Designing a nanobody against an Azospirillum LysR family regulator

The binder covers a largely helical surface of its target, a LysR family transcriptional regulator from Azospirillum. The patch mixes aromatic, aliphatic and charged side chains and extends onto neighboring strands and loops.

Target sequence: MTRLRIRIDFDTGGSVGPGKIMLLERIRETGSISAAARTLDMSYRRAWLLVDDLNRIFAEPVVSAAVGGKHGGGTALTAFGERVIEHYRAVERDAFAATTPRLEALEGMLNAGYGAGSNPADDGSFSGDPGLKPGCKPA

Starting nanobody (VHH): QVQLAESGGGLVQPGGSLRLSCSASGGDIDDYVMGWYRQAPGKQRELVASIGSVRSGLTNYADSVKGRFTISRDNVEKRVYLEMNNLKPEDTAVYYCNALSFVSDYWGQGTQVTVSS

Predicted structure:
């Protein structure tokens, strides 16, 4: 199934993409940065940098300390963080819906035999990351 | 550029307390995720505690130190602290301060903590 992967680069220099949003969603599910990182096969240090960056990008924290968490004072997605996820996923849905005719045209131009024996390394990420853009692209 | 220096280590009895300090020079650490790591002889370096950048302020602790250790940062003096309470012999290690960003990973030279009768 054809997918769009959207990175938003803000004029202030911050960016948000599917990887950062997935990390927030996994923090919501697990209550822990460490556990969230494991579900994404991501190092703890990288997850920490991404959470720290998200808390700097927006006017309010998207992740904060939680009282009495499963791991003794874990982490929680804030109400502000929930809105960030909601808006990002809405951008994805709206962009996909608005571009469906263009995507269908591109699909009609595909080589039907491409997948046989090919190396599918290019997923729109030139760093080889799973869609996350850590500080190697700070602006 | 950023240089980190740890202090406050020493010899202490089981159940005792120590406060480690990490000072930074040669650059600003406000935007760094700061951490304390430790390494006992013959073992790999392990995370003890971490604290987010000044704006973020989140903290995290290894399970073995939760409830006993507290990480904090003084953003005026550009220092990071590790308050260690109820120390145990297994806390004996060299403790290292770390400053981490997407592009930089700085380490101090370490300070020895020994918990022994």
């Amino acid at each position: 199934m054809t997918r769009l992967r959207i990175r938003i680069d803000f004029d202030t220099g911050g960016s948000v993409g599917p990887g950062k949003i997935m990390l927030l969603e996994r923090i919501r599910e697990t209550g822990s940065i460490s556990a969230a990182a494991r579900t994404l096969d991501m190092s703890y240090r990288r997850a920490w940098l991404l959470v720290d960056d998200l808390n700097r990008i927006f006017a309010e924290p998207v992740v904060s300390a939680a009282v009495g968490g499963k791991h003794g004072g874990g982490t929680a997605l804030t109400a502000f963080g929930e809105r960030v996820i909601e808006h990002y996923r809405a951008v994805e849905r709206d962009a996909f819906a608005a571009t469906t005719p263009r995507l269908e045209a591109l699909e009609g131009m595909l080589n039907a035999g491409y997948g046989a024996g090919s190396n599918p390394a290019d997923d729109g990420s030139f760093s080889g990351d799973p869609g996350l853009k850590p500080g190697c692209k700070p602006a | 550029q950023v240089q980190l220096a740890e202090s406050g280590g020493g010899l202490v009895q089981p159940g005792g307390s120590l406060r480690l300090s990490c000072s930074a020079s040669g650059g600003d650490i406000d935007d760094y995720v700061m951490g304390w790591y430790r390494q006992a002889p013959g073992k790999q370096r392990e995370l003890v505690a971490s604290i987010g950048s000044v704006r973020s302020g989140l903290t995290n602790y290894a399970d073995s130190v939760k409830g006993r250790f507290t990480i904090s940062r003084d953003n005026v003096e550009k220092r990071v602290y590790l308050e260690m309470n109820n120390l145990k012999p297994e806390d004996t290690a060299v403790y290292y301060c770390n400053a981490l960003s997407f592009v930089s990973d700085y380490w101090g030279q370490g300070t020895q903590v020994t918990v022994s009768s």

All structures and outcomes here are predictions from a model, untested by experiment. Numbering runs sequentially along each chain and follows no antibody scheme. Substitutions always refer to the binder, and each variant is compared with its parent, the best design so far. At the outset, the binder meets the target through its three variable loops, CDR1, CDR2 and CDR3, and part of its framework.

Variant 1. Problem: What do S50->K, R55->L and L58->M do together in CDR2? Solution: The model finds the variant less likely to bind. Binder S50 hydrogen bonds to target Y44 and W48, whereas lysine only rests against W48. Binder L55 still meets target R56 but lacks arginine's hydrogen bonds to the target backbone. Binder M58 keeps target W48 and trades S64 for V51 and V63. The pose shifts and framework contacts with target Y44 and R45 disappear, so the cost may be spread widely. The parent stays.

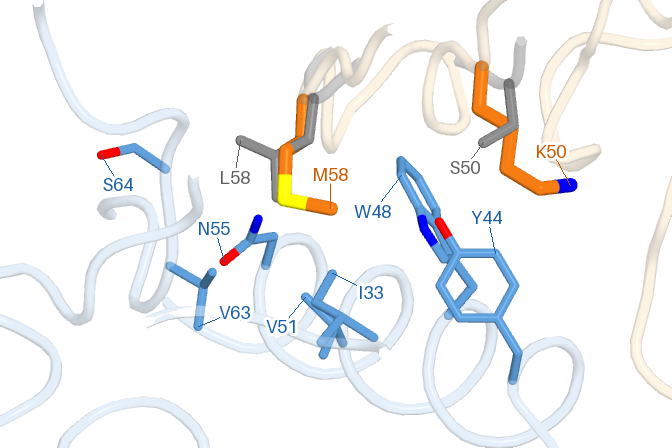
L58->M and S50->K near target Y44, W48, V51 and V63, with old side chains gray, new ones orange and target residues blue. In every panel, a dashed line is a polar contact in that particular model; the text goes by what most predictions agree on, which may be fewer bonds.

Variant 2. Problem: How do I51->L and S53->N in CDR2 fare with V103->T in CDR3? Solution: Binding is predicted to be less likely. Binder position 51 grazes target W48 either way. Binder N53 preserves serine's hydrogen bonding to target D52 and adds packing against D52 and R56, while binder T103 gains a backbone hydrogen bond to target K133. These contacts do not explain the decline, and the substitutions are dropped.

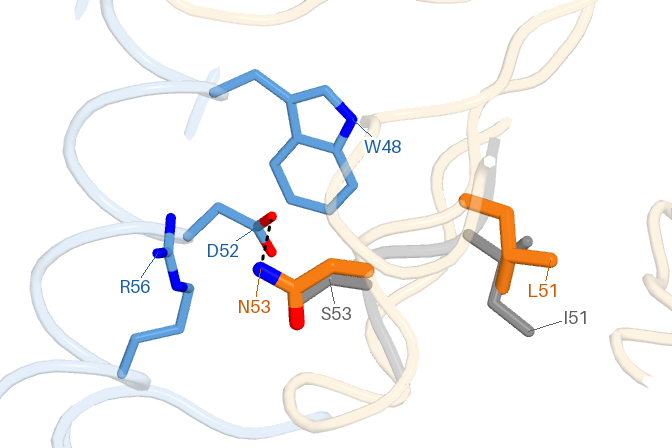
S53->N and I51->L with target W48, D52 and R56.

Variant 3. Problem: What follows from S50->R and S53->Y in CDR2, plus D105->G in CDR3? Solution: By the model, this variant is far less likely to bind, and it cannot be placed reliably. In the parent, which is kept, the serines hydrogen bond to target Y44, W48 and D52, and binder D105 forms a salt bridge with target R45. Crowding by larger side chains and loss of the charge pair are both plausible causes.

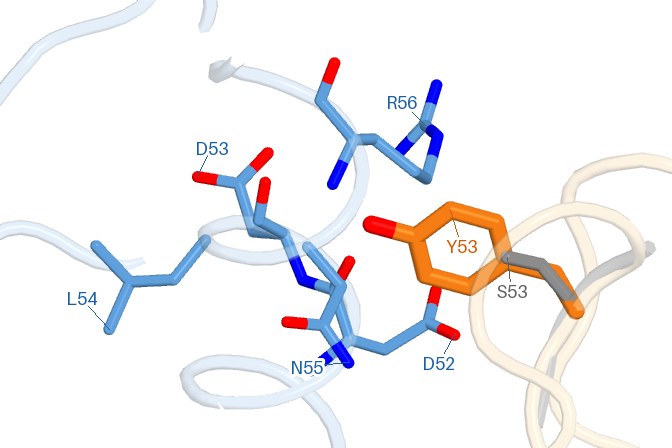
S53->Y laid onto the parent's pose, beside target D52, D53, N55 and R56.

Variant 4. Problem: What happens with D30->S and V33->I in CDR1, and V54->S in CDR2? Solution: The variant is more likely to bind, by the model. Binder I33 retains valine's contacts with target W48 and D52 and, being a carbon larger, also reaches L49. Binder position 54, previously without a lasting contact, now makes a backbone hydrogen bond to target D52 and lies against N55 and R56. Binder position 30 remains unengaged. The new contacts apparently outweigh some lost by binder R55 and S56, though no single substitution can take the credit. All three enter the new parent.

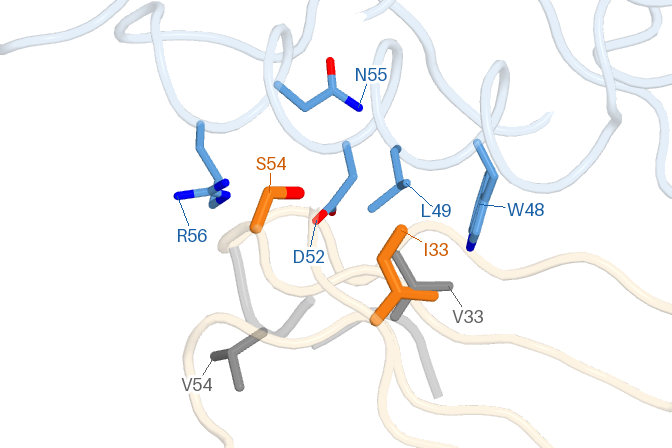
V33->I and V54->S with target W48, L49, D52, N55 and R56.

Variant 5. Problem: What is the effect of I33->F in CDR1 with N98->W and L100->F in CDR3? Solution: Modelled binding becomes much less likely, with no dependable pose. In the parent, binder I33 and L100 sit against the target helix bearing R45, W48 and L49, and binder N98 just brushes R45. Three aromatic replacements may overfill this space. None is kept.

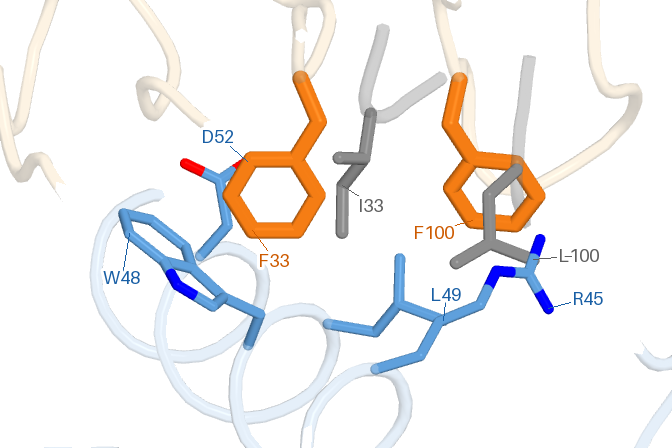
I33->F and L100->F with target R45, W48, L49 and D52.

Variant 6. Problem: What does D105->S in CDR3 do alone? Solution: It leaves the design far less likely to bind in the model. Serine still hydrogen bonds to target R45, but the aspartate's salt bridge is gone. This suggests that the arginine needs a negatively charged partner and that a neutral hydrogen bond is a poor replacement. The parent keeps D105.

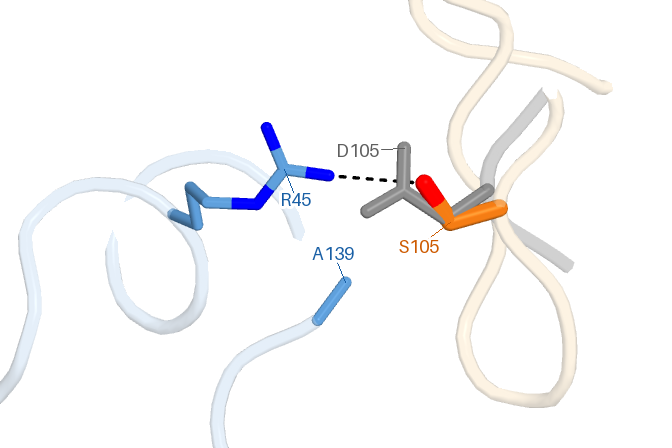
D105->S with target R45 and A139.

Variant 7. Problem: How does the design respond to I33->A in CDR1? Solution: Its predicted likelihood of binding falls. Isoleucine fits against target W48, L49 and D52, which alanine's methyl group hardly reaches, and binder S50 loses its hydrogen bond to target W48. The position probably needs enough nonpolar bulk to span the gap, so isoleucine stays.

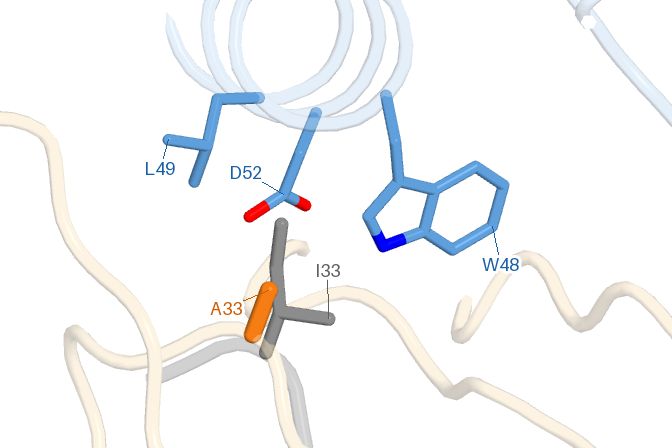
I33->A with target W48, L49 and D52.

Variant 8. Problem: What comes of L100->N in CDR3? Solution: The model makes binding far less likely and settles on no trustworthy pose. The parent's leucine lies against target R45 and L49. Asparagine is similar in size but polar, and presumably suits neither that target leucine nor the hydrocarbon stem of the arginine. Binder L100 is retained.

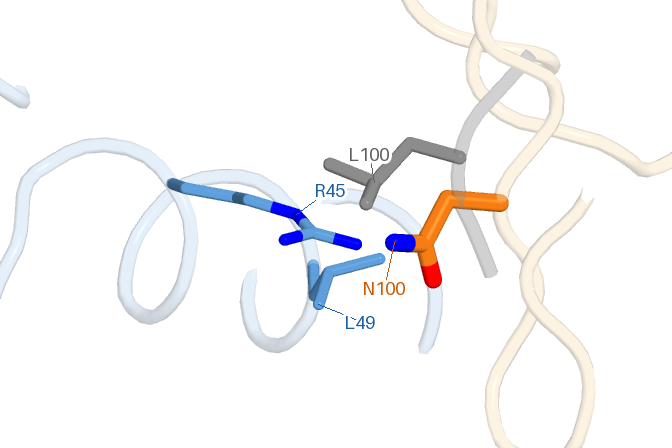
L100->N with target R45 and L49.

Variant 9. Problem: How does I33->L in CDR1 combine with G52->N and T59->L in CDR2? Solution: The combination is computed to be less likely to bind. Binder L33 keeps target W48 and L49 but loses D52. Binder N52 presses on target W48 and D52, which glycine only skims, and binder position 59 stays marginal. Hydrogen bonds rearrange, with gains at binder Y37, S54 and S56 and losses at S50 and N60. This mixed exchange offers no clear cause, and the parent stands.

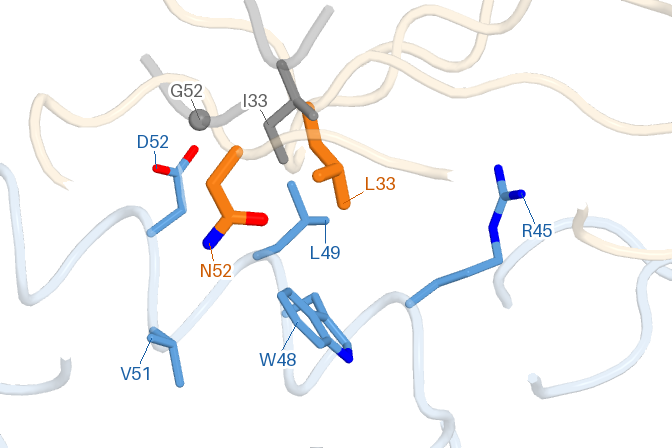
I33->L and G52->N with target W48, L49, V51 and D52.

Variant 10. Problem: What results from I33->T in CDR1 with S53->A and S54->G in CDR2? Solution: Binding is much less likely, according to the model, and the pose is uncertain. Threonine puts a smaller, more polar group where isoleucine meets target W48 and L49. Alanine removes the hydroxyl that bonds to target D52, and glycine may loosen the loop beside target N55 and R56. Any of these could contribute, and all are discarded.

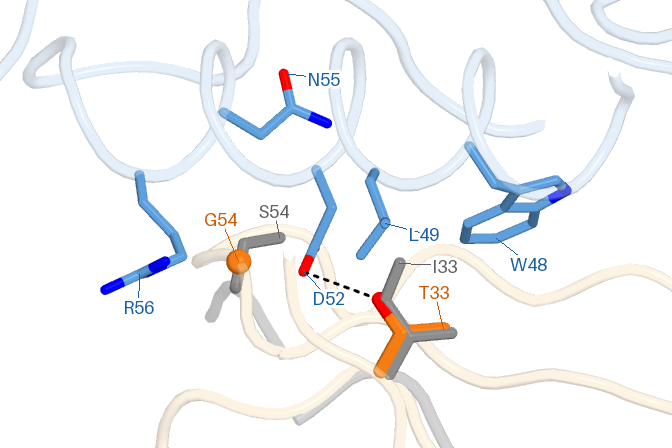
I33->T and S54->G with target W48, L49, D52, N55 and R56.

Variant 11. Problem: What about I33->A, S54->F and L100->H, one in each CDR? Solution: This variant is predicted to be far less likely to bind. No reliable pose emerges, so the explanation is indirect. Alanine at binder position 33 is already unfavorable alone, histidine brings polarity toward target L49, and phenylalanine may crowd target N55 and R56. The parent is unchanged.

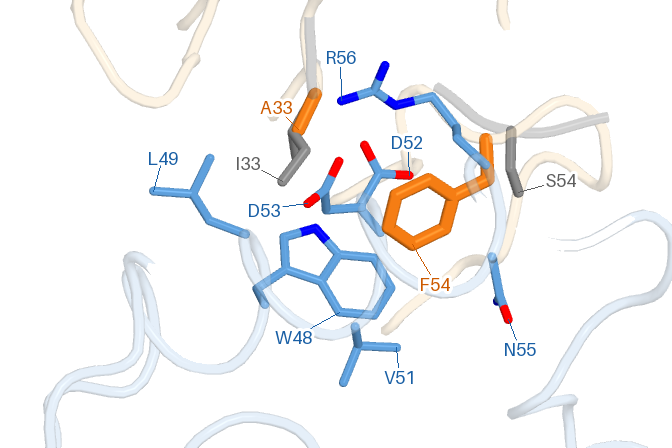
S54->F and I33->A laid onto the parent's pose, near target W48, L49, D52, N55 and R56.

Variant 12. Problem: Where do I33->V in CDR1, L58->S in CDR2 and L100->I in CDR3 lead? Solution: The modelled likelihood of binding drops sharply, and the binder's placement is unresolved. Valine at position 33 supports a pose in the starting design, so it is probably not the whole cause. Serine may forfeit binder L58's packing against target W48 and S64, while isoleucine's different branching may fit target R45 and L49 poorly. The parent remains.

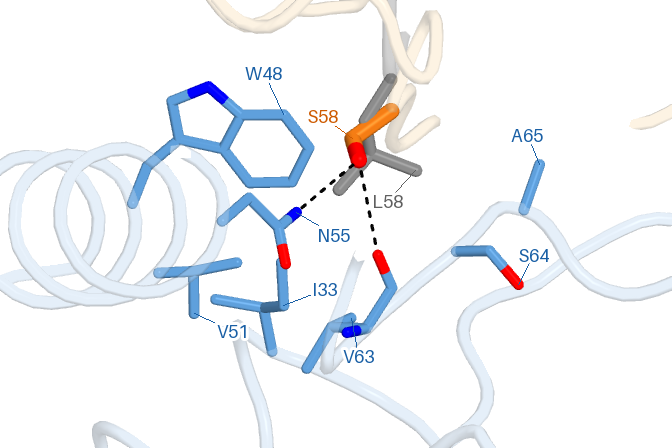
L58->S with target W48, V51, V63, S64 and A65.

Variant 13. Problem: What do S50->R, S54->I and S56->E do in CDR2? Solution: They make binding less likely, by the model. Binder R50 touches target W48 without serine's hydrogen bond. Binder I54 reaches target P61 but gives up the backbone hydrogen bond to D52, and binder E56 loses serine's contact with P61. Framework contacts with target Y44 and R45 vanish, as in variant 1, hinting that a long, positive side chain at binder position 50 disturbs this region. Nothing is carried forward.

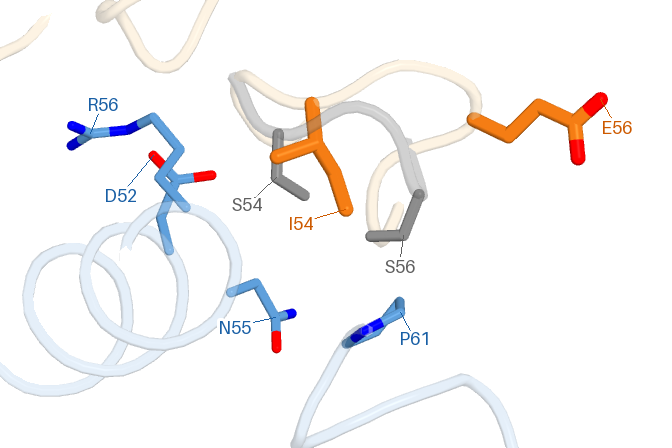
S54->I and S56->E with target D52, N55, R56 and P61.

Variant 14. Problem: How does F102->L in CDR3 compare with the parent? Solution: The model judges it less likely to bind. Phenylalanine spans target L49, L50 and D53, whereas leucine holds only L49. Both side chains are hydrophobic, so the ring's breadth seems to be what matters. Binder F102 stays.

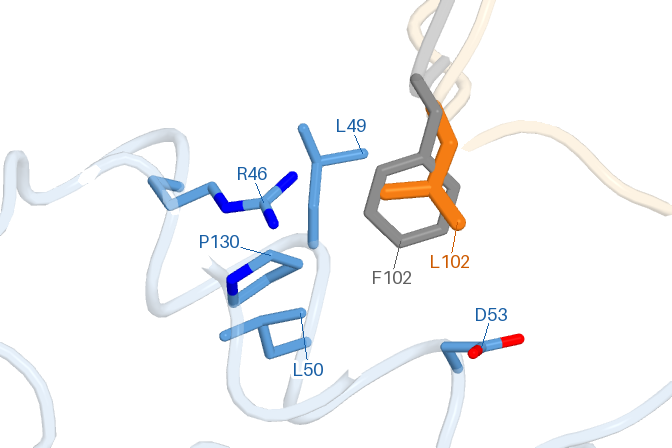
F102->L with target L49, L50, D53 and P130.

Variant 15. Problem: What changes with G52->F in CDR2? Solution: Binding becomes more likely in the model. Glycine has only glancing contact with target W48 and D52, while the new ring nestles against target I33, W48, V51 and D52. Nearby, binder L47 and N60 gain packing against target W48 as binder L58 leaves it. Filling this mostly nonpolar space appears to outweigh the hydrogen bonds lost by binder S50 and N60. This variant becomes the parent.

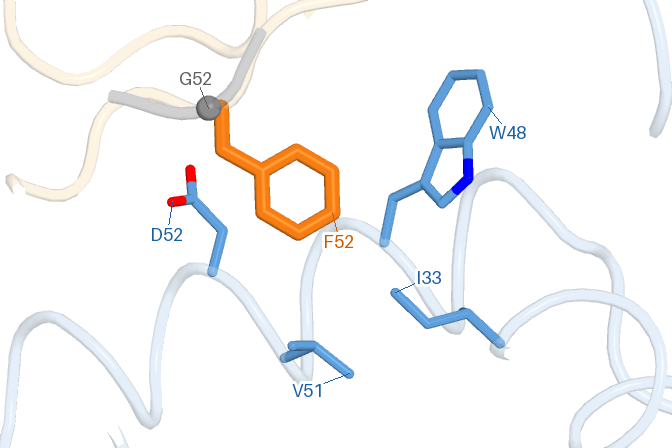
G52->F with target I33, W48, V51 and D52.

Variant 16. Problem: What is the effect of D31->E in CDR1? Solution: The variant is about as likely to bind as its parent, by the model. Either acidic side chain only grazes target R56, so the added length seems to offer little. The parent is kept.

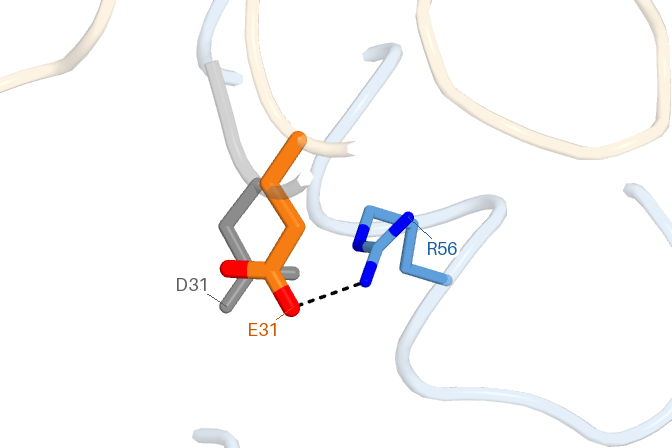
D31->E with target R56.

The best design overall is variant 15, which carries D30->S, V33->I, G52->F and V54->S. It is predicted to be far more likely to bind than the starting nanobody, and its interface is modelled with confidence.

Final sequence: QVQLAESGGGLVQPGGSLRLSCSASGGDISDYIMGWYRQAPGKQRELVASIFSSRSGLTNYADSVKGRFTISRDNVEKRVYLEMNNLKPEDTAVYYCNALSFVSDYWGQGTQVTVSS

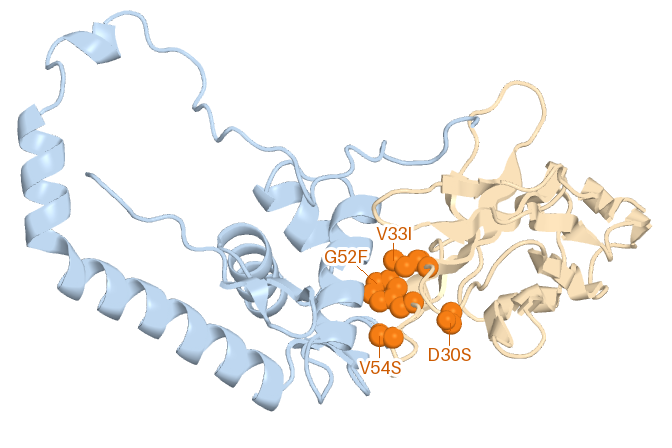
The whole final complex, with the target pale blue, the binder pale orange and side chains that differ from the start as orange spheres.

For this target, the predictions favor a fitted hydrophobic cover over the helix around target W48 and L49. Single substitutions support isoleucine over alanine at binder position 33, phenylalanine over glycine at 52, leucine over asparagine at 100 and phenylalanine over leucine at 102. They also strongly favor a negative charge at binder position 105, opposite target R45. Small polar serines at binder positions 53 and 54 supply hydrogen bonds to target D52, although the evidence for them comes only from combined substitutions.

The predictions argue most clearly against neutralizing binder D105 or making L100 polar, and also against trimming binder I33 or F102. More tentatively, they discourage lysine or arginine at binder position 50 and several aromatic replacements at once around positions 33, 98 and 100. Added bulk appears to be favored where the interface leaves room for it, as at binder position 52.